User: The target is cysteine desulfurase: MEFTKTVQISGDKDKYTISPEIKKYALLDLGFEQTNRGNFEYLGSLDTDNPFKPVARLRILINSDLDGFKMETLSGNGLRKINIFNHQRAAEFIQQYHYILDEMVARQIFTK
The starting nanobody, numbered sequentially along its chain, is: EVQLVESGGGVVQPGGSLRLSCAASGFSIFFVTMSWVRQAPGKGPEWVSSIMQFSGKIMYADSVKGRFTISRDNSKNTLYLQMNSLRPEDTALYYCAKDNGAGAWFPRSSQGTLVTVSS

Backbone model:
């Protein structure tokens, strides 16, 4: 999977585009961690029942130049992709996913 | 640099109370799910409580529900755990954790704070 400026995950009606106003300090404040290669990774739970052993996670990886990203929704152990829009608990996972992405839009990480 | 510093542990008799604090730096606790985790001597980590990013939805392990209260003060970037009606089985090293998905329950250099409940 490559870094792109715009991502739409399967089943989502919204597309997200890296904001030209994106800043490193905003990523760190939102809980992204810088990887050994200088990329920025957000990995959070979409599961509100037990965040210690979640069923679903959101992963966002932004490249070091802040001009491309990857986004995927994962199983609780992070080993495989899942489709949160076609899941038994979809309503809950989608609500949490939108909370996260809406805040990233408000903080000028993405535009939609 | 992400840092989490716990405090407020100590020795207390059964039925007593303690208030734990977790001072965070390097990120805003409002934007990430924060958890309290405990580890009793010779046991693996046990999830205690979480407060969800943004919404502030709170969850407790059944073993502590009704006795413990998690809270946060975003202006001080500090997470709290009020522990009431303490029992000997609550004896453990308590630490806070930032949910980063790939190891959310492994402390990022935090030492934790020891709580001992004994008569």
């Amino acid at each position: 999977m490559e870094f792109t400026k715009t991502v739409q995950i399967s089943g989502d009606k919204d597309k997200y585009t890296i904001s030209p106003e994106i800043k490193k300090y905003a990523l760190l404040d939102l809980g992204f961690e810088q990887t050994n290669r200088g990329n920025f990774e957000y990995l959070g739970s979409l599961d509100t029942d037990n965040p210690f052993k979640p069923v679903a996670r959101l992963r966002i990886l932004i490249n070091s130049d802040l001009d491309g990203f990857k986004m995927e929704t994962l199983s609780g152990n992070g080993l495989r992709k899942i489709n949160i829009f076609n899941h038994q608990r979809a309503a809950e996972f989608i609500q949490q996913y939108h909370y996260i992405l809406d805040e990233m839009v408000a903080r000028q990480i993405f535009t939609k | 640099e992400v840092q989490l510093v716990e405090s407020g542990g100590g020795v207390v008799q059964p039925g007593g109370s303690l208030r734990l604090s977790c001072a965070a730096s390097g990120f805003s606790i409002f934007f990430v799910t924060m958890s309290w985790v405990r580890q009793a001597p010779g046991k693996g980590p046990e999830w205690v409580s979480s407060i969800m990013q943004f919404s502030g939805k709170i969850m407790y392990a059944d073993s502590v529900k009704g006795r413990f209260t998690i809270s946060r003060d975003n202006s001080k970037n500090t997470l709290y755990l009020q522990m009431n009606s303490l029992r000997p089985e609550d004896t453990a090293l308590y630490y806070c954790a930032k949910d980063n998905g790939a190891g959310a329950w492994f402390p990022r250099s935090s030492q934790g704070t020891l709580v001992t409940v004994s008569s």

Expert: Every structure and binding outcome here is a prediction from modeled complexes, not a measurement.

User: Does S50D reduce the binder's affinity for the target?

Expert: Yes, predicted affinity decreases. Binder S50 rests against target P51, and with aspartate there the mutant has no reliable modeled pose. A charge is probably hard to bury beside the nonpolar proline ring. The starting design remains the parent, the best design so far.

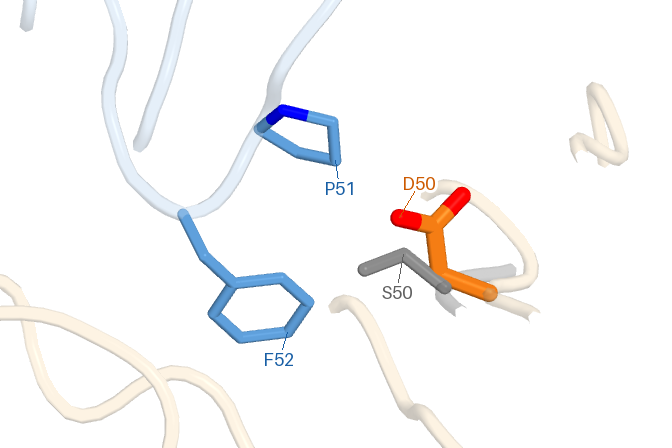
S50D is shown with target P51 and F52, with the old side chain gray, the new one orange and target residues blue. Here and below, any dashes link polar atoms that lie close in one sampled model; only those that persist from model to model count as bonds in the text.

User: True or false: P107R would cost the binder some of its binding.

Expert: False; predicted binding is retained at about the same level. Neither proline nor arginine at binder position 107 makes steady contact here, while binder T33 and M52 lose their packing against target P51. The swap is set aside.

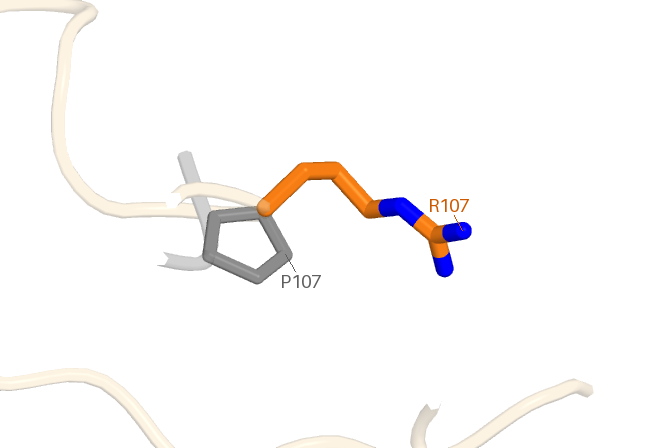
P107R is shown, with no target residue close enough to draw.

User: Would one anticipate the F54L mutant to bind less well than the parent?

Expert: No; better binding is predicted. Binder F54 lies against Y99, I100 and E103 on a target helix, and leucine keeps Y99 and E103. A smaller, nonaromatic hydrophobe may fit this surface more easily, though the contacts alone don't explain the gain. This mutant becomes the parent.

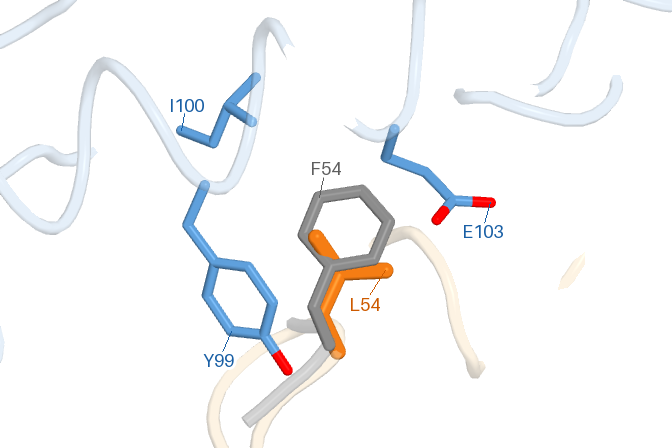
F54L is shown with target Y99, I100 and E103.

User: Does K57M reduce affinity?

Expert: Yes, modeled affinity falls. Binder K57 lies along target T48, hydrogen-bonds to its backbone and forms a salt bridge with target D49. Methionine preserves only the packing, which suggests that lysine's charged tip matters at this loop. K57 stays.

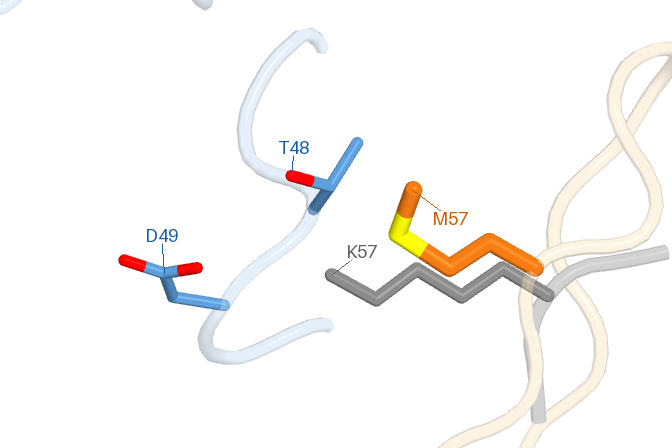
K57M is shown with target T48 and D49.

User: True or false: S55A would cost some binding.

Expert: True, some binding is predicted to be lost. Binder S55 has no steady contact in this parent, whereas alanine touches target Y99, and binder L54 reaches target I100. However, binder Q53 trades its hydrogen bond with target Y42 for one to the backbone of target S45. That rearrangement may outweigh the added packing. Serine is kept.

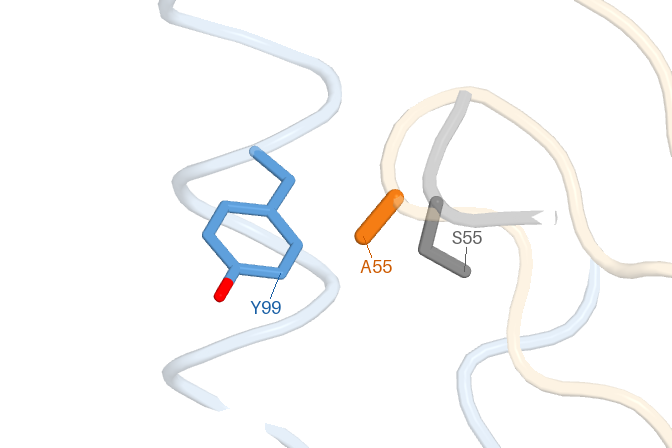
S55A is shown with target Y99.

User: Would one anticipate N100G/P107R to bind less well than the parent?

Expert: No; one would expect better binding. Binder N100 only grazes target E33 and L43, but glycine makes a backbone-to-backbone hydrogen bond with L43, perhaps because its flexibility lets the loop settle against that strand. Binder R107 forms a salt bridge with target E33, where proline had no steady partner.

Elsewhere, binder A102 gains contact with target E33, and binder S55 with target Y99. Binder K57 gains a hydrogen bond to target T48 but loses its salt bridge with D49, and binder G101 loses its bond to target R57. P107R alone was neutral in an earlier parent, but N100G is not seen alone, so the credit goes to the pair. Both carry forward.

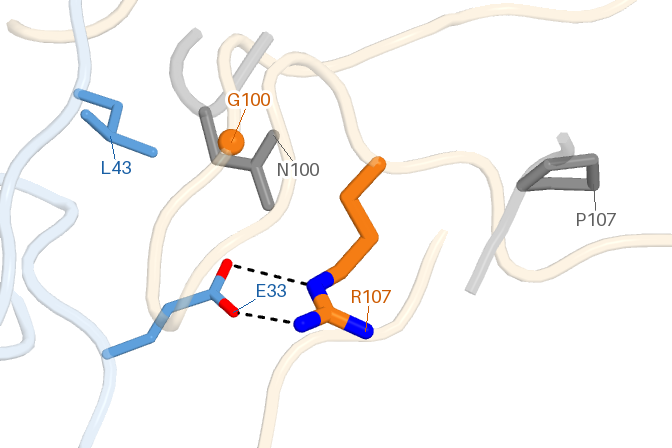
N100G/P107R is shown with target E33 and L43.

User: Does F31T/G100L reduce affinity?

Expert: Yes, predicted affinity drops sharply. In the parent, binder F31 packs against target L30 and E103, and binder G100 bonds to target L43. The mutant finds no dependable pose. Threonine offers less nonpolar surface and leucine may crowd the strand, but their effects can't be separated. Neither is kept.

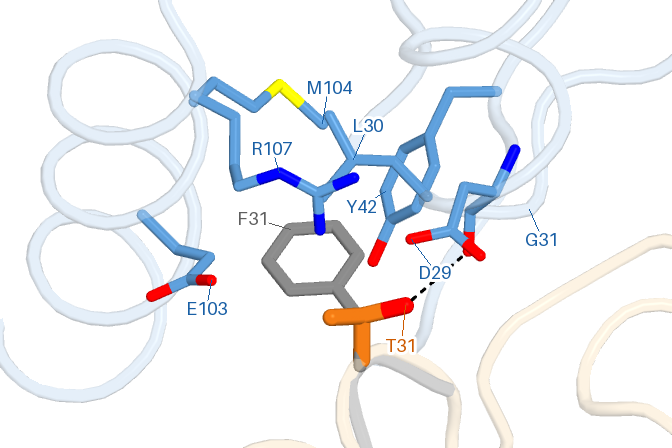
F31T is shown with target D29, L30, G31, Y42, E103, M104 and R107.

User: True or false: Q53S would cost some binding.

Expert: False; it is predicted to gain binding. Binder Q53 hydrogen-bonds to target Y42 and touches I100, while serine bonds to target Q96 instead. A short polar side chain may suit this helix because it gives up less freedom on binding. Although binder S28 loses its packing against target D29, Q53S joins the parent.

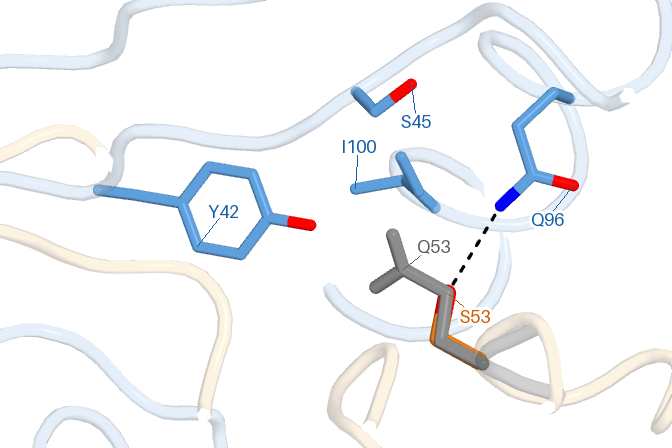
Q53S is shown with target Y42, S45, Q96 and I100.

User: Would one anticipate A102D to bind less well than the parent?

Expert: Yes, weaker binding is expected. Binder A102 nestles against target E33 and T35, and its backbone hydrogen-bonds to target E41. Aspartate keeps only T35 and brings a negative charge near E41. Repulsion and the lost bond probably outweigh a new contact between binder W105 and target N77. The parent stands.

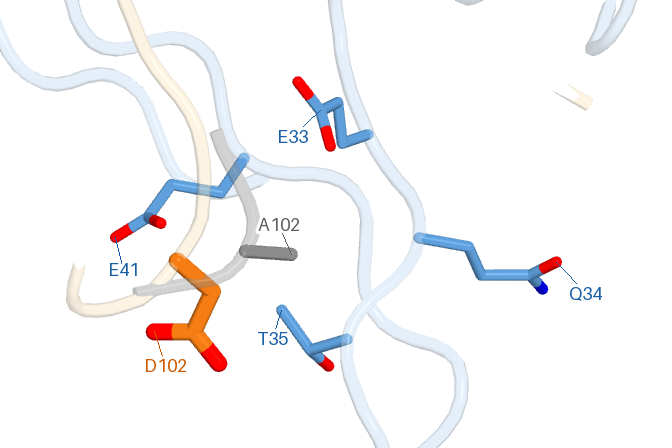
A102D is shown with target E33, Q34, T35 and E41.

User: Does F106Y reduce affinity?

Expert: No, computed affinity seems steady. Either ring at binder position 106 packs against F52 in a target loop, and the added hydroxyl finds no evident partner. The parent keeps phenylalanine.

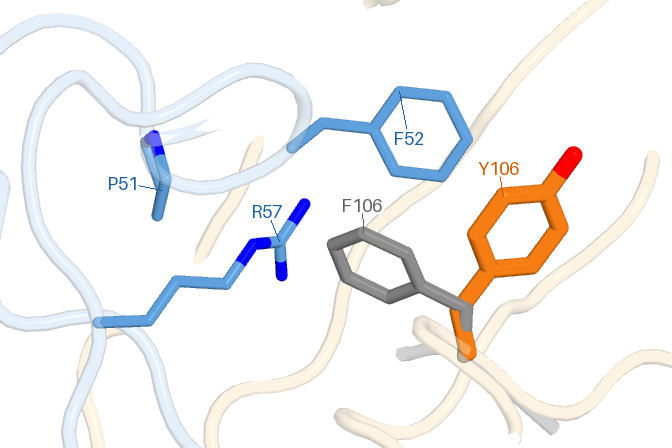
F106Y is shown with target P51, F52 and R57.

User: True or false: T33R would cost some binding.

Expert: True, and the predicted loss is large. Binder T33 sits against target P51, and the arginine mutant has no convincing bound arrangement. A long, charged side chain probably cannot fit where the small threonine meets the proline. T33 remains.

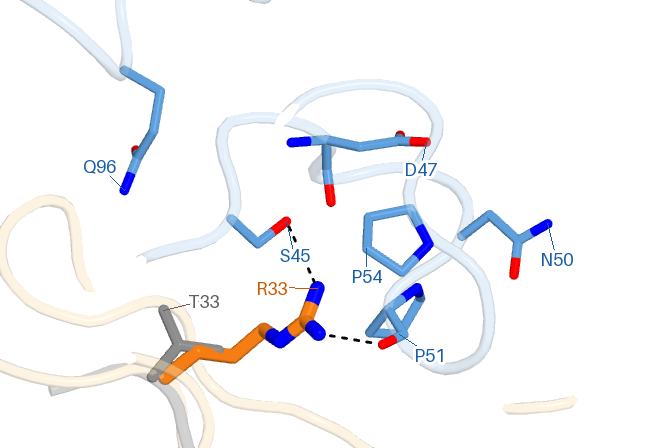
T33R is shown with target S45, D47, N50, P51, P54 and Q96.

User: Would one anticipate A102Y to bind less well than the parent?

Expert: Yes, the prediction is weaker binding. Tyrosine gives up alanine's packing against target E33 and T35 and only brushes target E41 and R59. The backbone bonds from binder positions 102 and 103 to E41 both disappear, suggesting the ring is too bulky. Binder M52 gains contact with target S45, and binder D99 a salt bridge with target R57, but the swap is dropped.

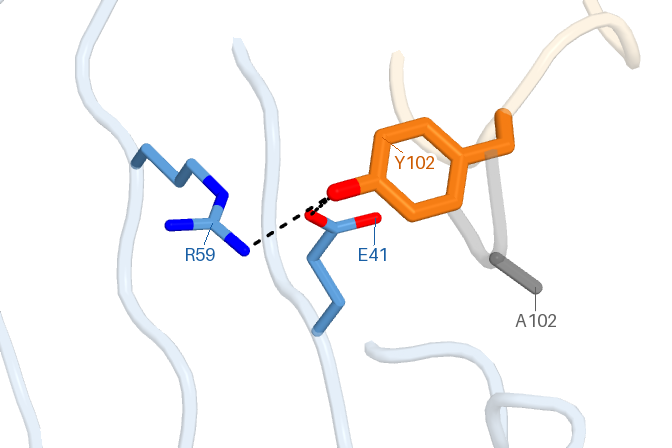
A102Y is shown with target E41 and R59, with the old binder laid onto the new pose.

User: Does G100I reduce affinity?

Expert: Yes, modeled affinity decreases greatly. Glycine's backbone bond to target L43 is lost, and isoleucine instead touches target P54 and bonds through its backbone to target R57. Binder D99 loses its packing with target G44, as does binder A102 with target E33 and T35. The branched side chain apparently displaces the loop from the target's strands. Glycine stays.

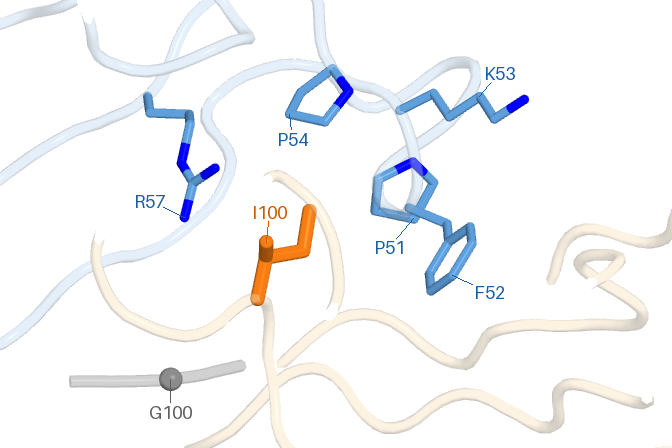
G100I is shown with target P51, F52, K53, P54 and R57, with the old binder laid onto the new pose.

User: True or false: A102P would cost some binding.

Expert: True, predicted binding weakens. Proline retains alanine's contacts with target E33 and T35, but it has no backbone NH to donate, and the bond to target E41 goes. Binder G103 also loses its bond to E41, and binder W105 its contact with target L43. Packing alone seems insufficient here, so alanine is kept.

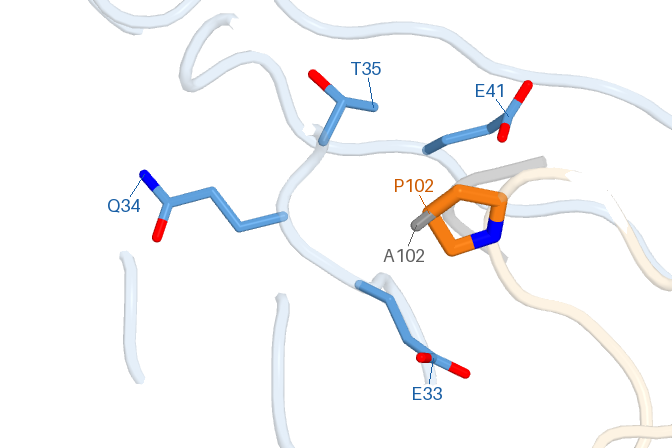
A102P is shown with target E33, Q34, T35 and E41.

User: Would one anticipate M59T to bind less well than the parent?

Expert: Yes, weaker binding is expected. Binder M59 spans target T48 and P51, whereas threonine touches only target D49, probably lacking the nonpolar reach to cover this loop. Binder A102 also loses target T35. New salt bridges from binder K57 and D99 to target D49 and R57, respectively, and contact between binder W105 and target N77, don't appear to compensate. M59 remains.

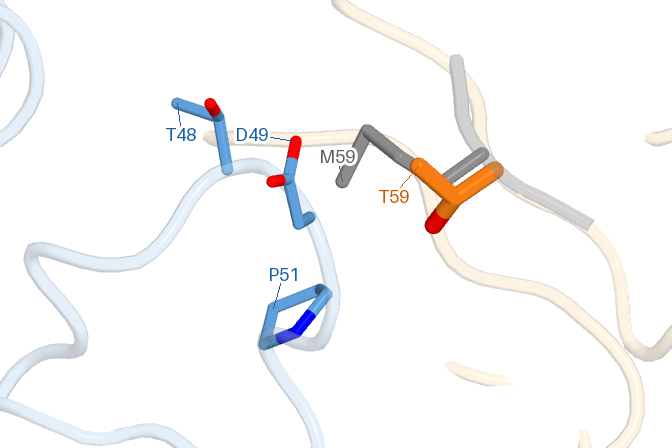
M59T is shown with target T48, D49 and P51.

User: Does F31W/S50M reduce affinity?

Expert: Yes, predicted affinity falls steeply. Binder F31 fits among target D29, L30, E103 and R107, and binder S50 meets target P51. With both enlarged, no trustworthy pose emerges. Crowding at either site is plausible, but neither swap can be singled out. The parent is unchanged.

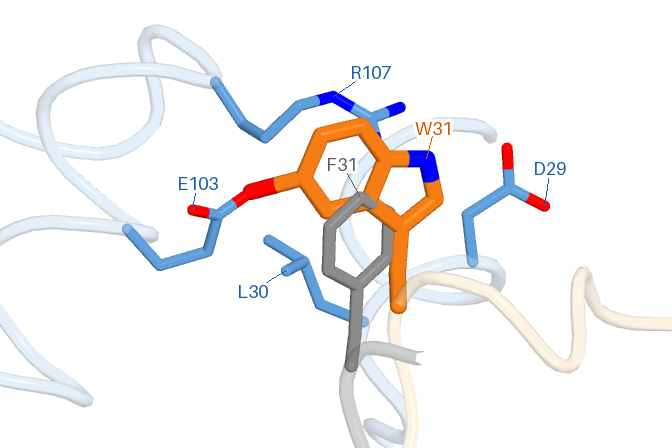
F31W is shown with target D29, L30, E103 and R107.

User: Which design ranks best overall?

Expert: The Q53S/F54L/N100G/P107R mutant, which has a confidently modeled interface and is predicted to bind far better than the start: EVQLVESGGGVVQPGGSLRLSCAASGFSIFFVTMSWVRQAPGKGPEWVSSIMSLSGKIMYADSVKGRFTISRDNSKNTLYLQMNSLRPEDTALYYCAKDGGAGAWFRRSSQGTLVTVSS

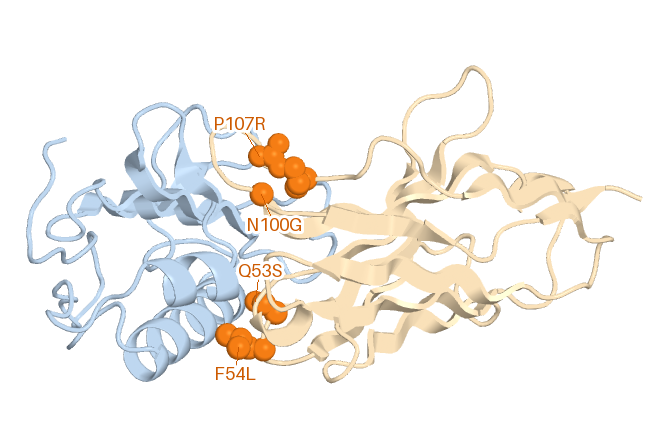
The whole final complex is shown with the target pale blue, the binder pale orange and the side chains that differ from the start as orange spheres.

User: What does this target want from a binder?

Expert: Along the target's strands, the predictions favor small residues that allow backbone hydrogen bonds: binder G100 to target L43, and binder A102 and G103 to target E41. Nearby, binder D99 bonds to target S45, the positive binder K98 and R107 pair with target E33, and binder W105 covers target L43, R57, L74 and G78.

At the target's T48 to F52 loop, they favor small, uncharged residues at binder positions 33 and 50, lysine at 57 and a long hydrophobe at 59, with binder W47 and either phenylalanine or tyrosine at 106 against target F52. On the target's helices, they favor keeping binder F31 and S55, with a short hydrogen-bonding serine at 53 and leucine at 54.

They disfavor charged side chains at binder positions 33 and 50, bulk at 100, an acid, large ring or proline at 102, and removing the charge at 57.